# Designing a minibinder against a SWIM-type domain

The target is a SWIM-type domain-containing protein from the Pentapetalae group of flowering plants, and the sequence used may represent just one domain. Its binding site brings together strand residues, a helix and several loops, including the C-terminal tail.

Target sequence: MESLPSSSSNHHNHHHHRYRRLTPTQPLADRIFRALSHHLLLLHRRDTTFYVLGATCNVYTVTISTTPSCSCPDRTTPCKHILFVLIRVLGVSIDDTCLYRRRLRPRHLQRLLNLPISTEVLATSEVREMFHQLFSQQPKRSSPVIIKVSL

Starting binder, 86 residues: MNKEEFDKEFAELMKEYDELAKNPDPKKIKKYEKLKKRIQEVAKRFKEDEDAKKDPLVFMEANFLLQMLLYMVEQNIEKLKKKAKQ

In silico complex, binder last:
Amino acid sequence: MESLPSSSSNHHNHHHHRYRRLTPTQPLADRIFRALSHHLLLLHRRDTTFYVLGATCNVYTVTISTTPSCSCPDRTTPCKHILFVLIRVLGVSIDDTCLYRRRLRPRHLQRLLNLPISTEVLATSEVREMFHQLFSQQPKRSSPVIIKVSL
Amino acid sequence: MNKEEFDKEFAELMKEYDELAKNPDPKKIKKYEKLKKRIQEVAKRFKEDEDAKKDPLVFMEANFLLQMLLYMVEQNIEKLKKKAKQ
Repeated sequence: MESLPSSSSNHHNHHHHRYRRLTPTQPLADRIFRALSHHLLLLHRRDTTFYVLGATCNVYTVTISTTPSCSCPDRTTPCKHILFVLIRVLGVSIDDTCLYRRRLRPRHLQRLLNLPISTEVLATSEVREMFHQLFSQQPKRSSPVIIKVSL
Repeated sequence: MNKEEFDKEFAELMKEYDELAKNPDPKKIKKYEKLKKRIQEVAKRFKEDEDAKKDPLVFMEANFLLQMLLYMVEQNIEKLKKKAKQ
């Protein structure tokens, strides 16, 4: 029985893209797919914090620091909202290994945050103006301001 | 209701909100309550529109606008009720 594998040669694997070394775990790959395919919009950016509108009309607060975080209830990191900001807003390639790491390198982070953001996923000006109006009325609560919204 | 109808309806809701919010007055609480119900009615009509759902981003943004306005209306009602208790 061979329970200690697995440092052996892998000649037969060369037919595939070298995805295993650059490929995320299955749960991370699923989150990247959801970040690219789900309907998410950027409402506002304030320094390193990004406010993201989700399909269920919840607003998520994403902070892009060396340890990115999100206000969503998903306990795994990076969640789809963090990945959305990195990929769709900040322009990180889906092949970039920083998507697979727990921490962003400080110099990489600095470069990402100093580049212009993509406007492709920006909410319309009407929506952004409405959000800004509400956001400015709640300085003590900088988290999602629509905590009581129920239609 | 289609998007063009929504835009018109929402503009009217915002206009009424803006007028009510200019001068806080507890006597306006009933008008805010009526506005709240109109917002909810518009949201229901838009949610039932199958053509609106064909453009998910338009649908998402419209619902968000209504949610934001509803929240602002509810906040004003709460503020005015506290003022009326003094």

All structures and binding changes described here are computational predictions, not experimental observations. Every change is made in the binder, whose helix 4 supplies most of the interface, and each variant is compared with the best design so far.

## The center of the site and its margins

The first variant is F64→H. Binder F64 sits in helix 4, among the target's L43, L53, V59, V127 and F131. Predicted binding is much weaker, and the variant cannot be placed reliably on the target. Histidine is smaller and more polar, so it probably suits this hydrophobic pocket poorly.

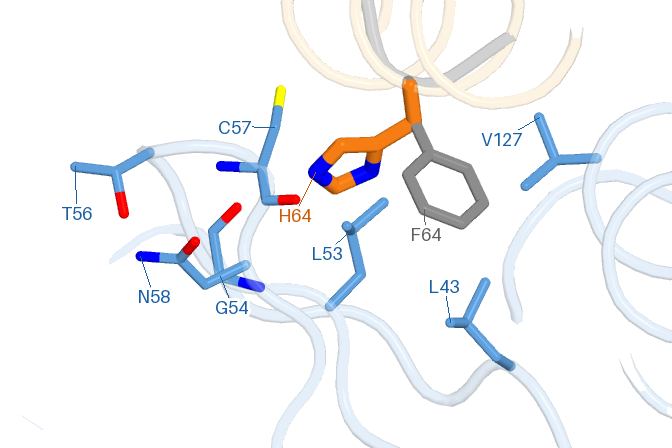
F64→H is overlaid on the earlier pose near target L43, L53 and V127, with the old side chain gray, the new one orange and target residues blue. These views use one predicted model apiece and draw its polar contacts as dashes; the description keeps to bonds found in a majority of the models.

E78→K reverses a charge farther along helix 4, where the glutamate has no lasting contact with the target. Predicted binding is essentially unchanged. The lysine finds no regular partner either, which suggests that charge matters little here, although binder Y71 loses its hydrogen bond to target Q138. The change is not kept.

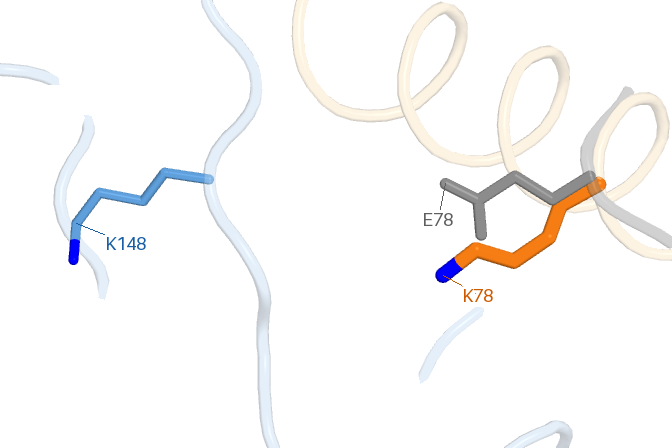
E78→K is shown with target K148.

A43→L enlarges a helix 2 residue that rests against the target's terminal L151. The change is predicted to destabilize the complex. The leucine does not maintain that contact, and binder F64, Q67 and Y71 lose interactions with target V59, L151 and Q138, respectively, though binder M72 gains target L134. The extra bulk may shift how the binder seats.

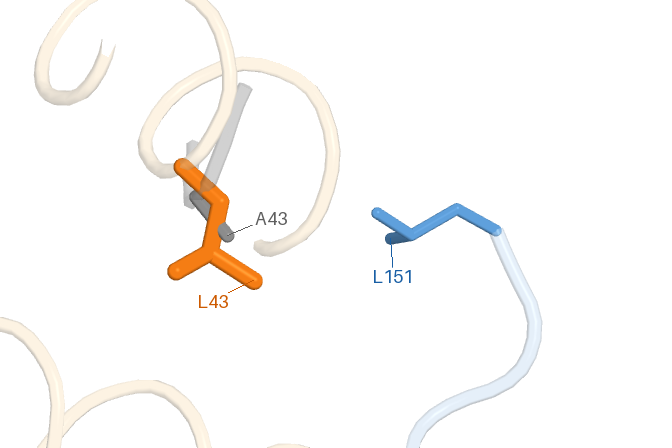
A43→L is shown beside target L151.

K28→N + L57→E + L65→M combines three changes. Binder K28, in helix 2, has no regular target partner; in helix 4, L57 touches target H39 and L41, and L65 lies against target E126, V127 and M130. This variant is predicted to bind worse. N28 stays out of the interface and M65 keeps the leucine's partners, while E57 only grazes H39 and L41. Reduced hydrophobic contact could contribute, but no single change can be blamed.

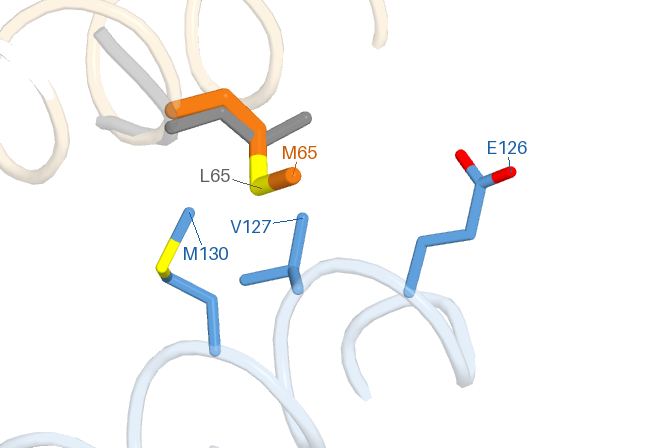
L65→M is shown with target E126, V127 and M130.

## Around target T124 and the adjoining helix

E61→T shortens a helix 4 side chain that lies along target L41, A123, T124 and V127 and hydrogen-bonds to T124, including its backbone. The change is predicted to destabilize the complex severely, and no dependable binding arrangement emerges. Threonine can form hydrogen bonds, but probably cannot reach the same partners.

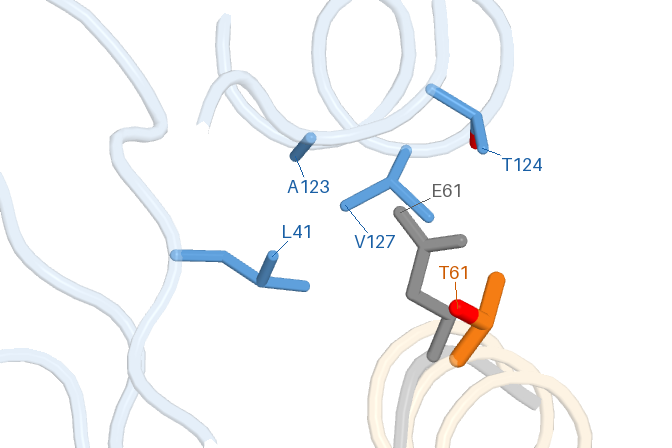
E61→T is shown with target L41, A123, T124 and V127.

E61→F puts an aromatic ring in place of the same glutamate and its bonds to target T124. Predicted binding is far weaker, with the binder's position left uncertain. A phenyl ring offers hydrophobic surface but cannot reproduce those hydrogen bonds, so the site seems to need more than filling.

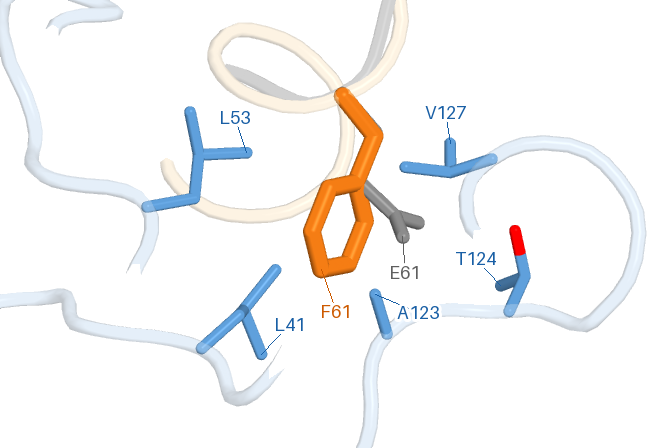
E61→F is overlaid on the earlier pose near target L41, A123, T124 and V127.

L65→F enlarges the binder residue facing target E126, V127 and M130. The variant is predicted to bind much worse and has no trustworthy docked structure. Both side chains are hydrophobic, so shape is the likely problem: a rigid ring may crowd the target helix.

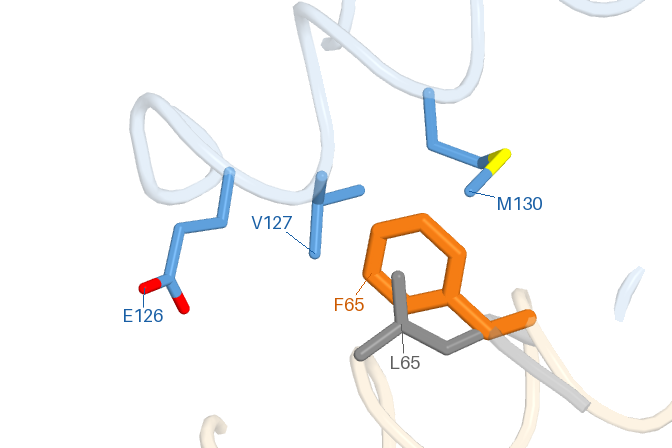
L65→F is shown against target E126, V127 and M130.

## Along the binding face of helix 4

Y71→P replaces a binder tyrosine that touches target L134 and V149 and hydrogen-bonds to Q138. Predicted binding falls sharply, and the geometry of the complex is unresolved. Proline removes the large ring and lacks the backbone NH that a helix needs, so lost contact and helix distortion are both plausible causes.

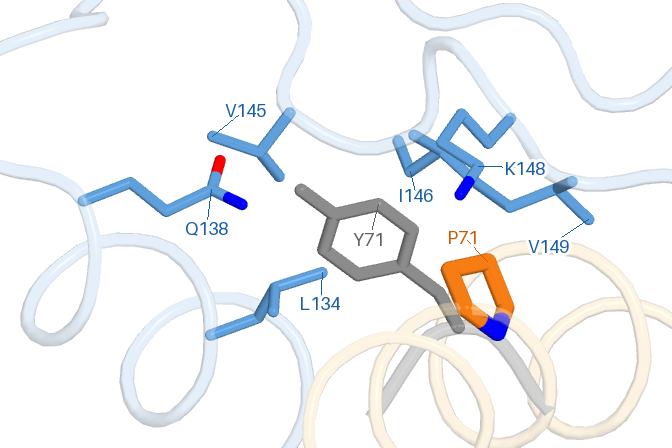
Y71→P is overlaid on the earlier pose near target L134, Q138 and V149.

F64→P places proline in the pocket formed by target L43, L53, V59, V127 and F131. This is predicted to destabilize the complex greatly, again without a reliable placement. Like histidine, proline cannot supply phenylalanine's broad nonpolar surface, and it may also kink the binding helix.

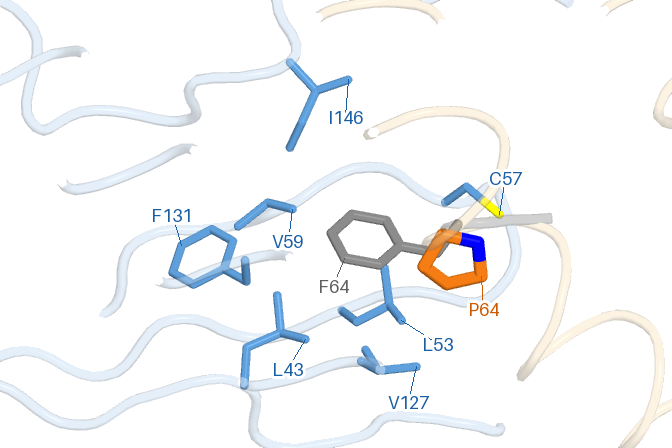
F64→P is overlaid on the earlier pose among target L43, L53, V59, V127 and F131.

M72→T shortens a binder side chain that reaches target M130 and Q133. The variant is predicted to bind about as well as the starting design and is not kept. Threonine gives up both contacts, and the bond from binder Y71 to target Q138 also disappears, suggesting that these peripheral interactions contribute little.

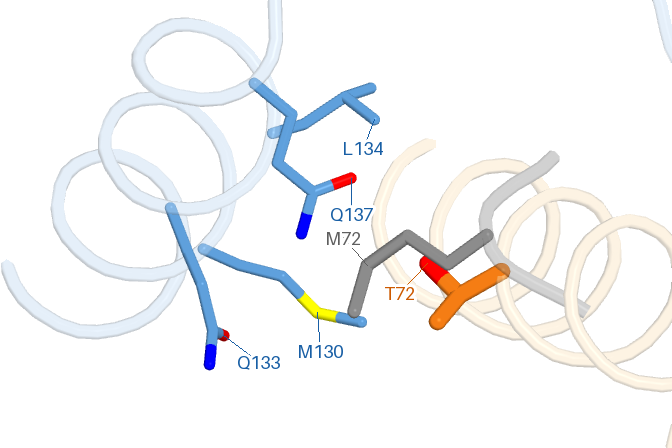
M72→T is shown with target M130, Q133 and L134.

L57→E + L65→M + N76→K revisits the binder leucines at target H39 and L41 and at target E126, V127 and M130, and also changes a helix 4 asparagine outside the interface. Predicted binding is weaker. As before, E57 only brushes its neighbors and M65 retains the leucine's contacts, while K76 finds no partner. The shared pair may be responsible, but its effect is not isolated.

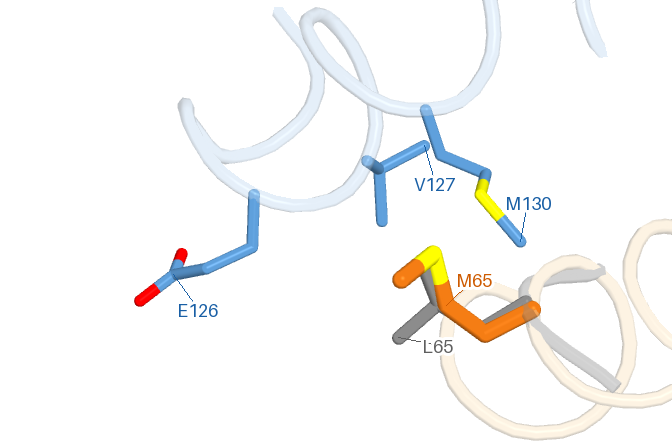
L65→M, one of this variant's changes, appears beside target E126, V127 and M130.

M60→F + Y71→I + M72→E acts along much of helix 4. Binder M60 nestles among target H39, L40, L41, L53, G54 and A55; Y71 meets target L134, Q138 and V149; and M72 meets target M130 and Q133. The variant is predicted to bind far worse, with no credible bound arrangement. A ring may fit poorly where flexible methionine lay, but the lost tyrosine or added charge could also be responsible.

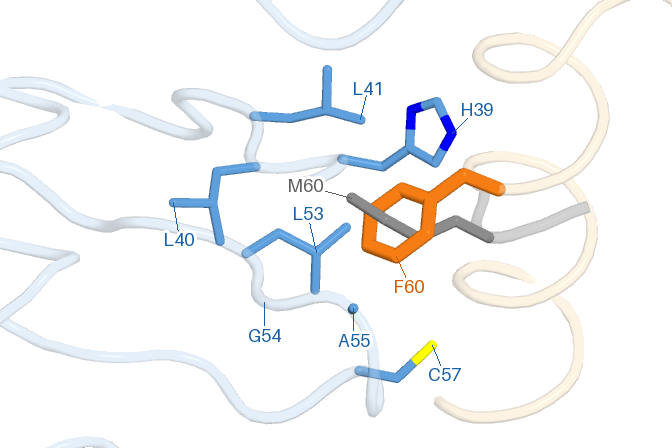
M60→F is shown among target H39, L40, L41, L53, G54 and A55.

## From the loop at target H39 to the tail

D18→N + L57→E + L65→M neutralizes a helix 1 aspartate that has no regular target contact. It again replaces the binder leucines facing target H39 and L41 and target E126, V127 and M130. The combination is predicted to stabilize the complex greatly and becomes the best design so far, with all three changes carried forward.

N18 stays off the target, E57 makes only glancing contact, and M65 keeps just V127. Binder D7 no longer sits near the like-charged target E126, which may help, but binder Y71 and M72 lose their links to target Q138 and M130. Since the same pair at 57 and 65 fared worse in two other combinations, D18→N may matter. It is never tested alone, however, and the contacts do not explain so large a gain.

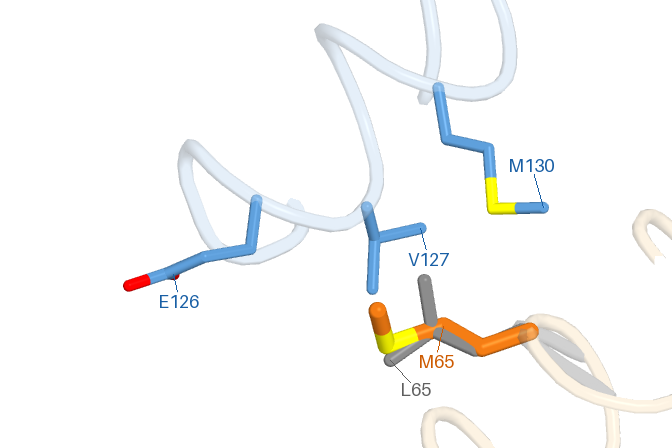
L65→M is shown in this variant alongside target E126, V127 and M130.

Q67→I changes a helix 4 glutamine that, in the best design so far, touches target I147, V149 and L151 and hydrogen-bonds to the V149 backbone. Predicted binding is stronger, and the change is kept. Isoleucine contacts target C57, V149 and L151, and binder L69 gains contact with target M130. A branched hydrocarbon probably suits these nonpolar neighbors well enough to outweigh the lost hydrogen bond. The gain comes even though binder D7 is again close to target E126.

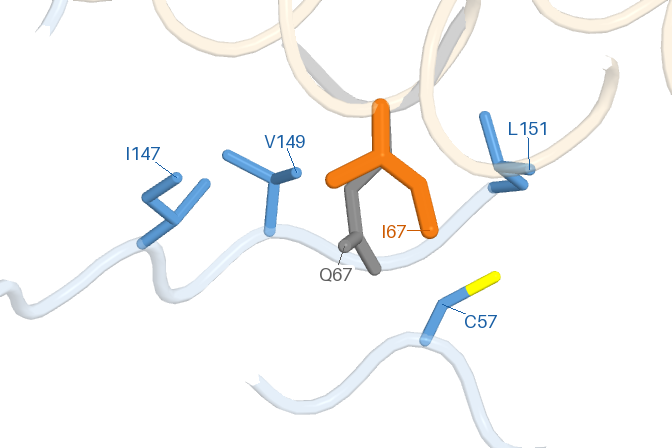
Q67→I is shown with target C57, I147, V149 and L151.

E61→M + L70→D + Y71→F replaces the glutamate bonded to target T124, a leucine against target V149 and L151, and the tyrosine that now touches target L134, I147 and V149 and bonds to Q138. This variant is predicted to bind worse. M61 keeps the glutamate's neighbors without its hydrogen bonds, D70 scarcely reaches the tail, and F71 touches L134, Q138 and I147 but forms no hydrogen bond. Both the missing bonds and a charge beside the hydrophobic tail could contribute.

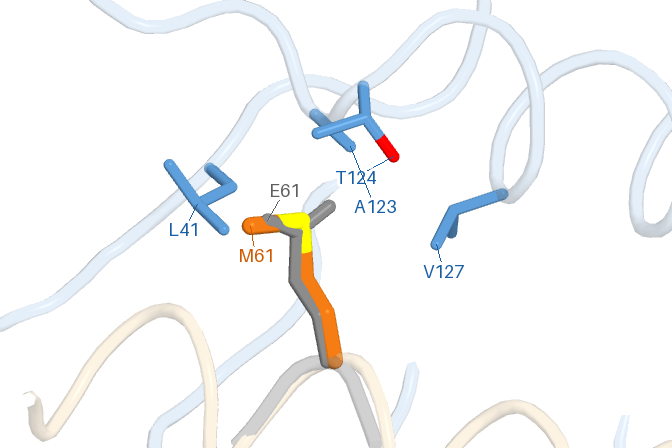
E61→M is shown with target L41, A123, T124 and V127.

## The hydrophobic face and its polar neighbors

E57→W + I67→M + M68→R alters the binder residues at target H39, at target C57, V149 and L151, and at target M130, F131 and L134, respectively. Predicted binding is much weaker, and the binder cannot be positioned with confidence. Placing a charged arginine against a hydrophobic patch is a likely cause, though the other changes may share the blame.

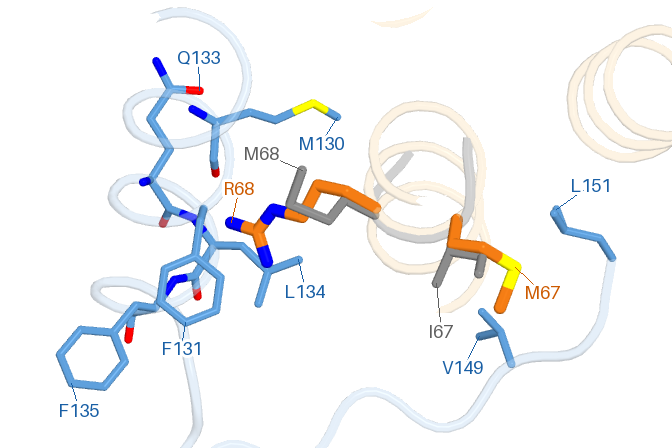
M68→R and I67→M are overlaid on the earlier pose near target M130, F131, L134, V149 and L151.

K3→R + E61→Y + M65→F changes a helix 1 lysine that forms a salt bridge with target E126, the glutamate bonded to target T124, and the methionine against target E126 and V127. The combination is predicted to destabilize the complex severely and yields no dependable structure. Arginine preserves the positive charge, so the rings are more suspect, especially as phenylalanine alone was unfavorable at each of those positions in the starting design.

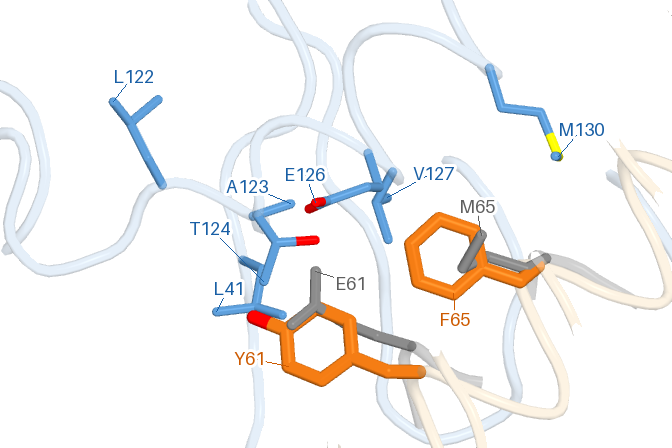
E61→Y and M65→F are shown with target L41, T124, E126, V127 and M130.

E61→A trims the glutamate lying along target L41, A123, T124 and V127 to a methyl group. The variant is predicted to bind much worse, and its placement is uncertain. Alanine favors helices and is unlikely to clash, so the result points to the loss of glutamate's own contacts and hydrogen bonds.

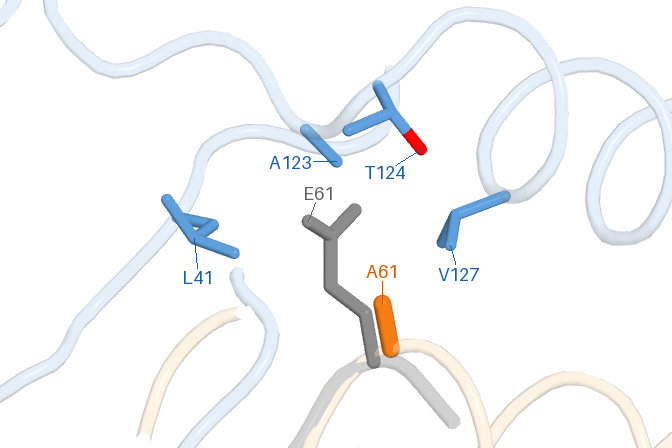
E61→A is shown beside target L41, A123, T124 and V127.

E57→L + E61→D + I67→A restores leucine beside target H39, shortens the acid bonded to target T124, and trims the isoleucine against target C57, V149 and L151. Predicted binding is far weaker, without a convincing bound geometry. Aspartate keeps the charge but may fall short of T124, while alanine offers the tail little surface. Their effects cannot be separated here.

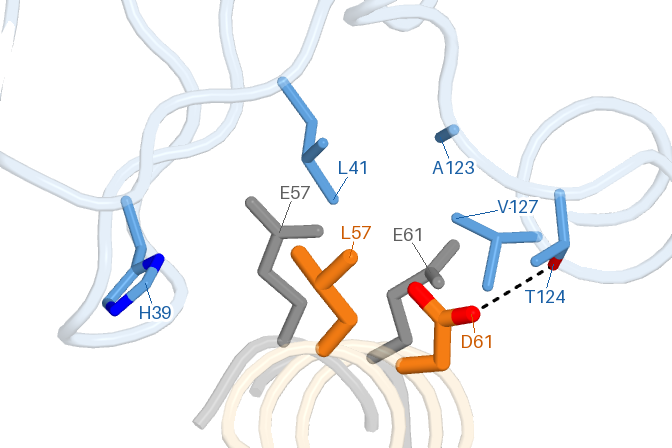
E61→D and E57→L are shown with target H39, L41, A123, T124 and V127.

## What the target wants from a binder

The best design overall carries D18→N + L57→E + L65→M + Q67→I. It is predicted to bind far better than the starting design, and its interface is modelled with confidence.

Final sequence: MNKEEFDKEFAELMKEYNELAKNPDPKKIKKYEKLKKRIQEVAKRFKEDEDAKKDPEVFMEANFMLIMLLYMVEQNIEKLKKKAKQ

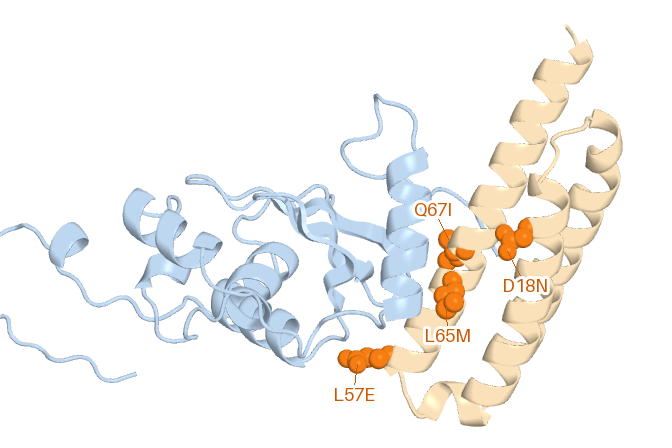
The final complex is shown with the target pale blue, the binder pale orange and the side chains that differ from the start as orange spheres.

The predictions favor a continuous helix with a hydrophobic face and one well-placed polar anchor. Binder position 64 calls for phenylalanine in the pocket around target L43, L53, V59, V127 and F131. Position 61 calls for glutamate, apparently because it combines reach with hydrogen bonding to target T124; every variant replacing it is predicted to bind worse.

Along the target's tail, the predictions prefer isoleucine to glutamine at binder 67, and alanine to leucine at binder 43. Leucine or methionine can serve at binder 65. Binder M60, M68, L70 and Y71 also make hydrophobic contacts worth preserving, although the evidence comes only from combined changes or proline. N18, E57 and M65 are supported as a set, while positions 72 and 78 tolerate the changes tried.

The predictions argue against proline in the binding helix, rings at binder 61 or 65, shorter side chains at 61 and, less certainly, charges facing the hydrophobic parts of the target's helix and tail.